The target is peptide methionine sulfoxide reductase from Alphaproteobacteria, or possibly one domain of it. Its site is a surface of β-strands and adjoining loops that mixes aromatic, polar and charged side chains.

Target sequence: MSDRVEAFLAGLGRLPKGYSEGNHAGRRYGVTLAGSGDGRRRWLYAEELGGSGRISCNIYLDREGKALLRPCEMPLDKVIDFVLGFRAG

Starting binder sequence: PPYVTEQDVKQLPEQSLEAVEETDKAVAKDEEEGEEELKEEAQEALQELQQAKQRIEQIAQKYEGISSPDLIDFLRRAARFLQFIIFFFINDLN

Predicted structure:
Amino acid sequence: MSDRVEAFLAGLGRLPKGYSEGNHAGRRYGVTLAGSGDGRRRWLYAEELGGSGRISCNIYLDREGKALLRPCEMPLDKVIDFVLGFRAG
Amino acid sequence: PPYVTEQDVKQLPEQSLEAVEETDKAVAKDEEEGEEELKEEAQEALQELQQAKQRIEQIAQKYEGISSPDLIDFLRRAARFLQFIIFFFINDLN
């Protein structure tokens, strides 16, 4: 579980800040990554182009630097799978 | 010509992200200090973010059928992203 979360955070860190497009599971997505200036709060939002797929998740750091993942009305695994399989470009 | 260019479109998400960052700063200060003046400042920043969203929606509406459908769809996705952020900040502020 923590290995998947670590991989998720590494994948999130490889995403371009701001808007980008790419592929996930054979479908095209537009993805926006926003963050606070200190990096402690990040917001991930994605929409499938020409489809209904959506990803939304808030990512926070607690005092100890541990990431807290808060999906918006969707399972956490869906968000993790999206980031791990998303290829920008 | 009365349409948005691809360069104009690239600027809208960046300008909107700056508004998101300013709103986050104001909300974070309100959460830390709880002063009534800081809550008003956070609410004003949130209103400016809502206006940025409305501007994007108005541009998309104005140029629908004129600019490419892909560009209009992009603008509408940007507005939906801002709505997601606005809901987040409203919950934090209250």
């Amino acid at each position: 579980m923590s290995d998947r979360v670590e991989a998720f955070l590494a994948g999130l860190g490889r995403l371009p800040k701001g808007y980008s497009e790419g592929n996930h599971a054979g479908r095209r997505y537009g993805v926006t990554l926003a963050g606070s200036g200190d990096g402690r709060r990040r917001w991930l939002y994605a929409e499938e182009l020409g489809g209904s797929g959506r990803i939304s998740c808030n990512i926070y750091l607690d005092r100890e630097g541990k990431a807290l993942l808060r999906p918006c009305e969707m399972p956490l695994d869906k968000v993790i799978d999206f980031v791990l399989g998303f290829r920008a470009g | 010509p009365p349409y948005v260019t691809e360069q104009d479109v690239k600027q809208l998400p960046e300008q909107s992200l700056e508004a998101v960052e300013e709103t986050d700063k104001a909300v974070a200060k309100d959460e830390e200090e709880g002063e009534e003046e800081l809550k008003e400042e956070a609410q004003e920043a949130l209103q400016e973010l809502q206006q940025a969203k409305q501007r994007i929606e108005q541009i998309a509406q104005k140029y629908e059928g004129i600019s490419s459908p892909d560009l209009i769809d992009f603008l509408r996705r940007a507005a939906r992203f801002l709505q997601f952020i606005i809901f987040f900040f409203i919950n934090d502020l209250n």

The 94-residue minibinder meets this surface with helices 1 and 3. All structures and binding outcomes here are computed predictions, not experimental measurements. Each design is compared with the parent sequence, the best one so far, and edited residues always belong to the binder.

## Design 1: F84→R

Q: F84, in helix 3, rests against target Y45 and S56. What does F84→R do?

A: Predicted affinity falls sharply, and no reliable bound arrangement emerges. A charged side chain is probably costly to bury here.

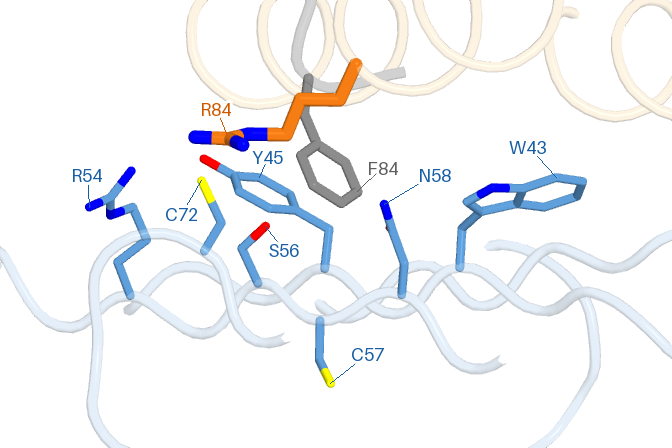
F84→R near target Y45 and S56, with the old side chain gray, the new one orange and target residues blue. These views use one predicted model apiece and draw its polar contacts as dashes; the text counts only contacts that most of the models share.

## Design 2: R77→G, F81→M, I85→V

Q: In helix 3, R77 hydrogen-bonds to target Y19, pairs with target E21 and touches target E47 and L49. Binder F81 covers target T32 and Y45, and binder I85 meets target W43. How do R77→G, F81→M and I85→V fare together?

A: They bring a large fall in predicted affinity. The binder's placement becomes uncertain. Glycine may cost both contacts and helix stability, but no single edit can be blamed.

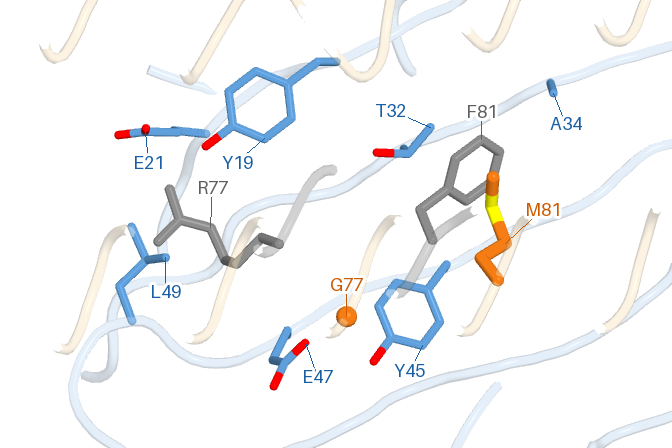
F81→M and R77→G among target Y19, E21, T32 and Y45.

## Design 3: F74→K

Q: F74, in helix 3, leans on target Y19. What follows from F74→K?

A: Predicted affinity holds about level, and the parent sequence stays. Lysine only grazes Y19, while binder F84 gains contact with target W43. A ring at 74 seems dispensable.

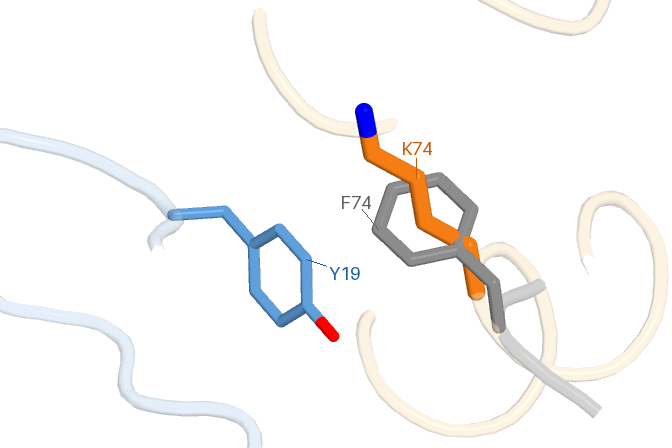
F74→K beside target Y19.

## Design 4: D24→T

Q: D24, in helix 1, forms a salt bridge with target R41 and touches target W43. What happens with D24→T?

A: Predicted affinity falls steeply. No convincing complex forms, perhaps because threonine lacks the negative charge and is less suited to a helix.

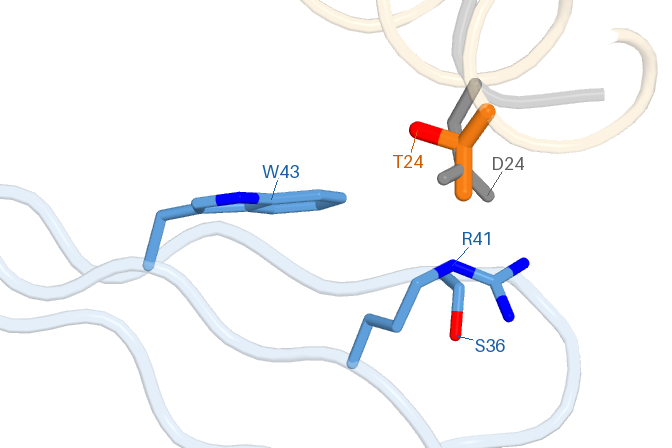
D24→T laid onto the parent's pose, near target S36, R41 and W43.

## Design 5: D24→S, F74→L, F84→L

Q: Binder D24 contacts target R41 and W43, F74 meets target Y19, and F84 meets target Y45 and S56. What comes of D24→S, F74→L and F84→L?

A: The fall in predicted affinity is large, with no dependable pose. A charge and two rings disappear together, so their effects cannot be separated.

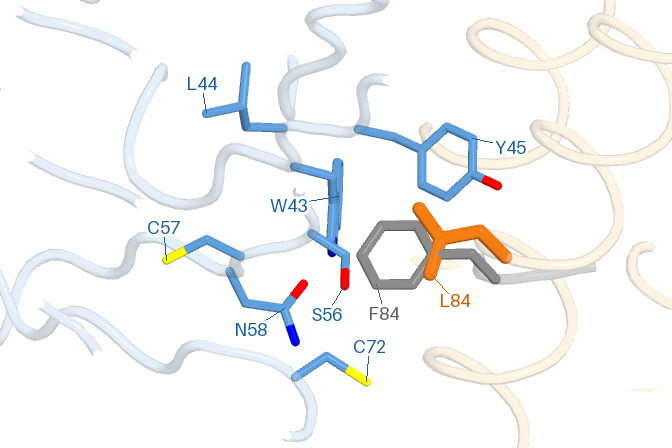
F84→L laid onto the parent's pose, near target W43, Y45 and S56.

## Design 6: F88→D

Q: F88, in helix 3, lies against target W43, N58 and Y60. How does F88→D fare?

A: Predicted affinity rises, and the edit is kept. Aspartate forms a salt bridge with target R41 and hydrogen bonds with target W43 and N58. Despite its aromatic rings, this patch offers hydrogen-bond donors and a positive charge, which likely suit a carboxylate.

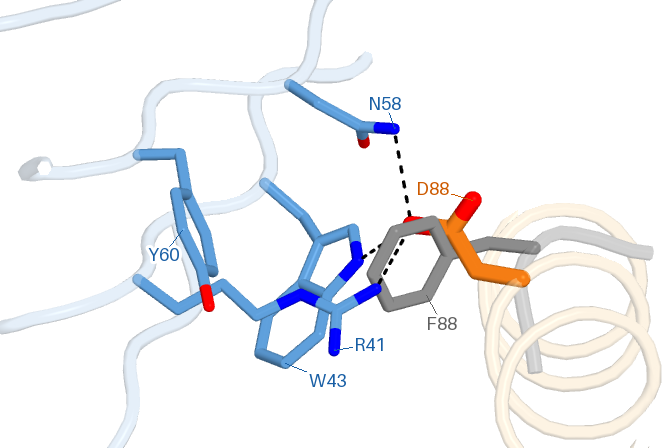
F88→D among target R41, W43, N58 and Y60.

## Design 7: F84→Y

Q: F84 now sits among target W43, Y45, N58 and C72. What does F84→Y change?

A: Predicted affinity falls. Tyrosine retains only the C72 contact, suggesting that its hydroxyl displaces the ring in this parent sequence.

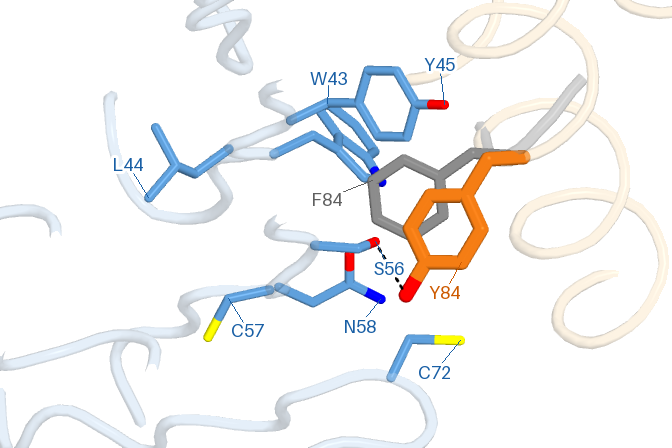
F84→Y with target W43, Y45, N58 and C72.

## Design 8: R77→N

Q: R77 hydrogen-bonds to target Y19 and lies along target E47 and L49. What is the effect of R77→N?

A: Predicted affinity falls a long way, and the binder cannot be placed reliably. Short, neutral asparagine probably cannot replace arginine's reach or its charge near these acidic residues.

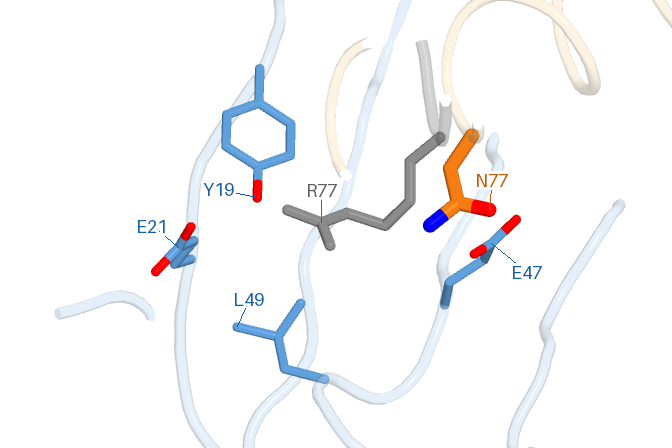
R77→N laid onto the parent's pose, near target Y19, E21, E47 and L49.

## Design 9: E21→V

Q: The binder's own E21, in helix 1, forms a salt bridge with target K17. How does E21→V compare?

A: There is a fall in predicted affinity. Valine merely brushes target G35, which likely does not repay the lost charge pair.

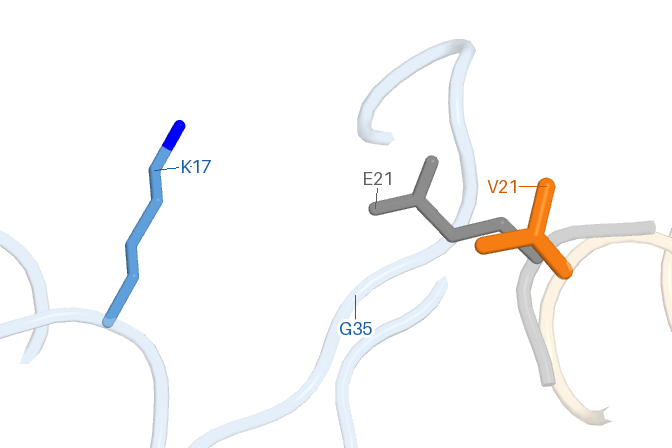
Binder E21→V near target K17 and G35.

## Design 10: F84→K

Q: The ring of F84 contacts target W43, Y45, N58 and C72. What does F84→K do?

A: Predicted affinity falls sharply, leaving no trustworthy pose. As with arginine, a flexible, charged chain seems a poor substitute for the ring.

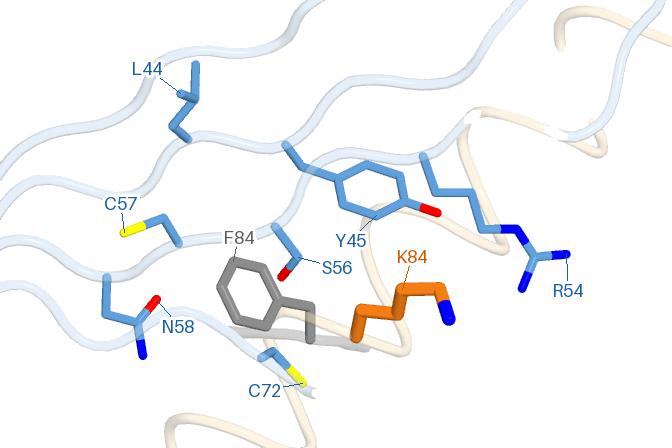
F84→K near target Y45, N58 and C72.

## Design 11: F74→D

Q: F74 still rests on target Y19. What about F74→D?

A: A steep fall in predicted affinity follows. Aspartate makes no lasting target contact, and binder R77 loses target E47 and L49. Since lysine is tolerated at 74, the negative charge may be the trouble, perhaps diverting R77 or repelling target E21.

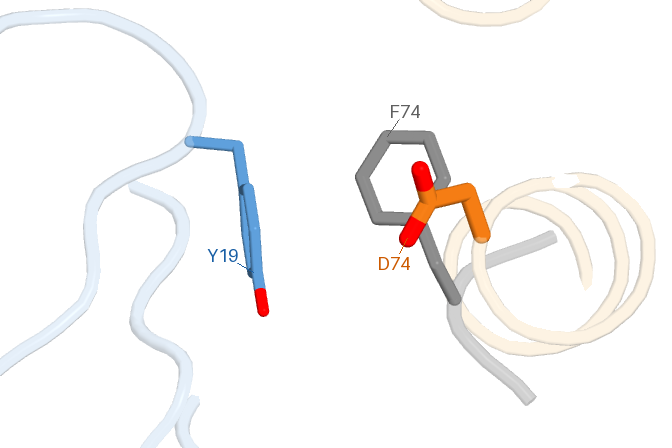
F74→D beside target Y19.

## Design 12: I85→V

Q: I85 touches target W43. How does I85→V fare alone?

A: Predicted affinity rises, and V85 joins D88 in the parent sequence. Valine still meets W43, while binder L17 gains target G18 and binder F84 gains target C57. The smaller side chain may let the helices settle closer.

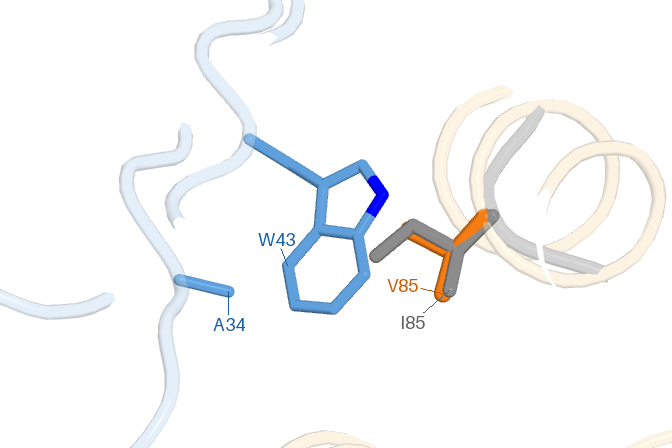
I85→V near target A34 and W43.

## Design 13: F84→Y

Q: With V85 beside it, F84 contacts target W43, Y45, C57, N58 and C72. What does F84→Y do here?

A: Predicted affinity is essentially unchanged, and F84 stays. Tyrosine touches target W43 and C72 and hydrogen-bonds to target S56 and N58. Compared with design 7, the neighbouring valine may allow a placement where these bonds offset lost packing.

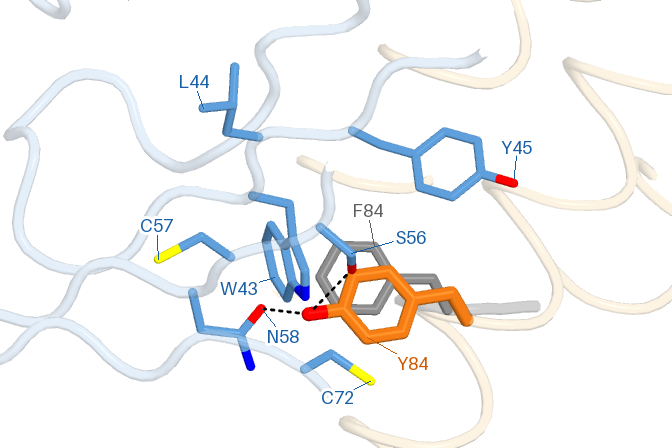
F84→Y with target W43, S56, N58 and C72.

## Design 14: F87→N

Q: F87, in helix 3, has no consistent target contact. What follows from F87→N?

A: Predicted affinity stays about the same, and the edit is not kept. Asparagine also makes no steady contact, so this position appears to lie outside the interface.

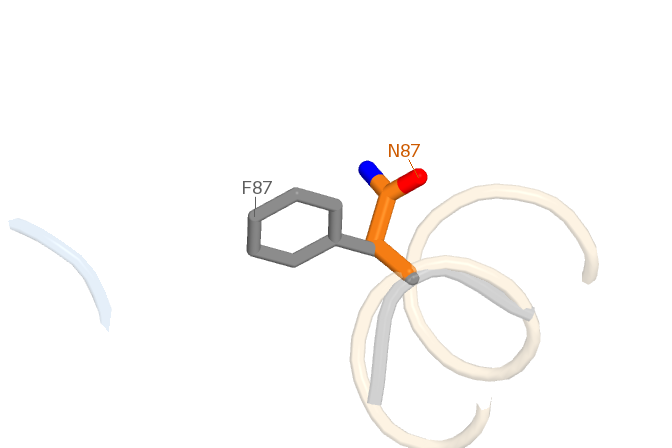
F87→N, with no target residue close enough to draw.

## Design 15: D88→A

Q: D88 pairs with target R41 and hydrogen-bonds to target W43 and N58. How does D88→A compare?

A: Predicted affinity falls. Alanine only skims target W43, N58 and Y60. Binder D24 and E31 gain salt bridges to target R41, but these apparently do not replace the lost polar bonds.

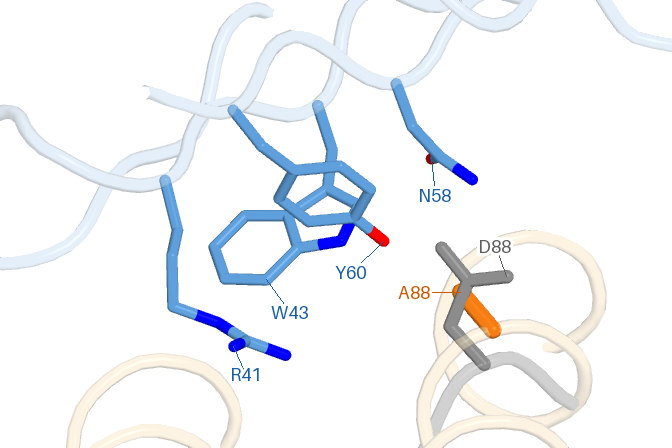
D88→A among target R41, W43, N58 and Y60.

## Design 16: F81→M

Q: F81 spans target T32, A34, W43 and Y45. What does F81→M do alone?

A: Predicted affinity falls heavily, with no well-defined complex. Methionine is hydrophobic too, so the strands probably favor the ring's broad, rigid face.

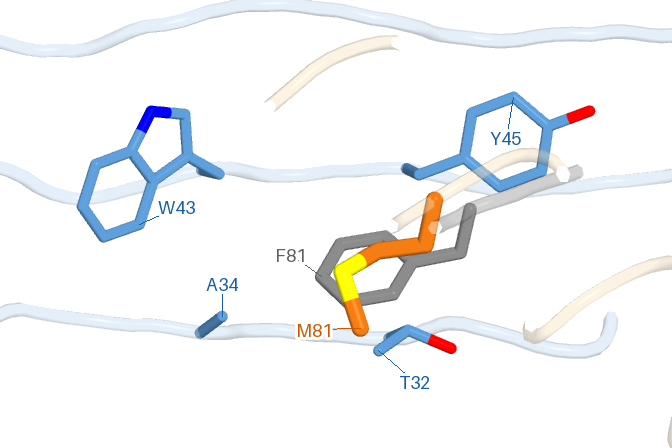
F81→M near target T32, A34, W43 and Y45.

## Design 17: V20→W

Q: V20, in helix 1, sits against target W43. What comes of V20→W?

A: The result is a large fall in predicted affinity. The binder finds no reliable position, plausibly because tryptophan is too bulky for the space beside W43.

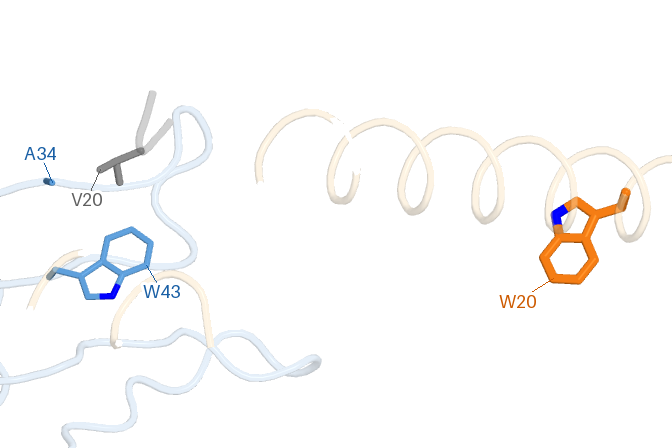
V20→W laid onto the parent's pose, near target A34 and W43.

## Design 18: D92→R

Q: D92, in helix 3, forms a salt bridge with target R41. What is the effect of D92→R?

A: Predicted affinity rises, and R92 is carried forward. Its own contact does not explain this, since it puts a positive charge near target R41. Rearrangement may contribute: binder D24 now pairs with R41, while binder D88 gives up target R41 and N58 for a hydrogen bond to target Y60. Binder V20 also loses target W43.

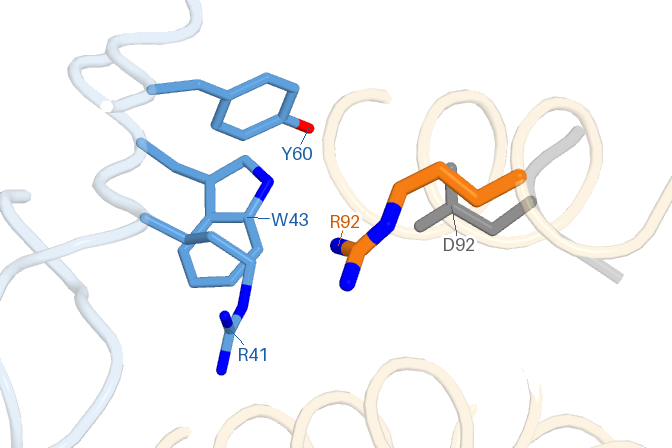
D92→R near target R41, W43 and Y60.

## Design 19: P13→Q, D30→Y, F74→K

Q: P13 and D30, in helix 1, make no steady target contact, while F74 touches target Y19. How do P13→Q, D30→Y and F74→K fare together?

A: Predicted affinity rises, and all three are kept. Q13 and K74 both touch target Y19, while Y30 has no stable partner. Binder L17 gains target A34, binder V20 regains target W43, and binder E21 hydrogen-bonds to the backbone of target G37. Replacing proline may reseat helix 1, but the credit cannot be assigned to one edit.

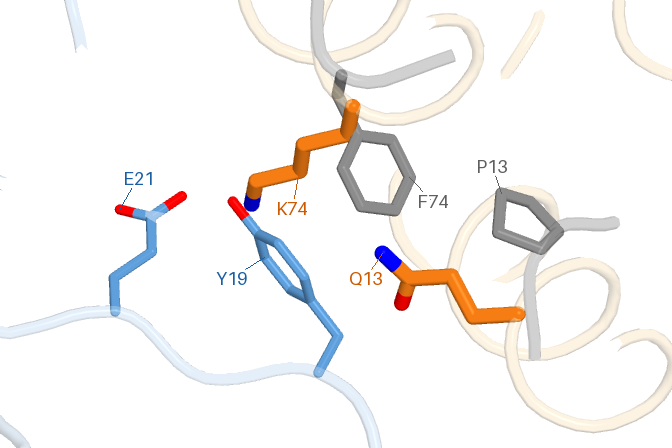
F74→K and P13→Q near target Y19 and E21.

## The best design

Design 19 is the best overall, carrying P13→Q, D30→Y, F74→K, I85→V, F88→D and D92→R. Its predicted affinity is far above that of the start, and its interface is modelled with confidence.

Final sequence: PPYVTEQDVKQLQEQSLEAVEETDKAVAKYEEEGEEELKEEAQEALQELQQAKQRIEQIAQKYEGISSPDLIDKLRRAARFLQFVIFDFINRLN

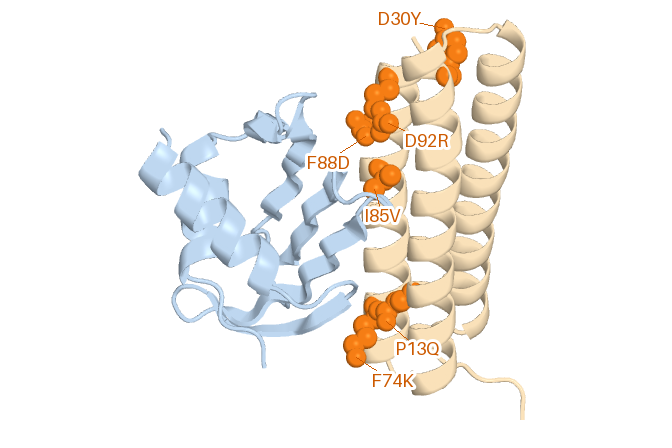
The final complex, with the target pale blue, the binder pale orange and side chains that differ from the start as orange spheres.

## What this target wants

The predictions favor a hydrophobic centre, with phenylalanines at binder positions 81 and 84 covering the strands around target Y45, and compact valines at 20 and 85 against target W43. Tyrosine at 84 is at best neutral.

Around that centre they favor matched polar groups: binder R77 reaching target Y19, E21 and E47, binder D24 facing target R41, binder D88 accepting hydrogen bonds around target W43, and binder E21 near target K17 or the loop at G37. Position 87 tolerates asparagine, 74 takes phenylalanine or lysine, and 92 prefers arginine to aspartate for unclear reasons.

They disfavor positive charge at 84, aspartate at 74, methionine at 81, a bulky ring at 20, a short side chain at 77, and removal of the binder's carboxylates at 21, 24 and 88.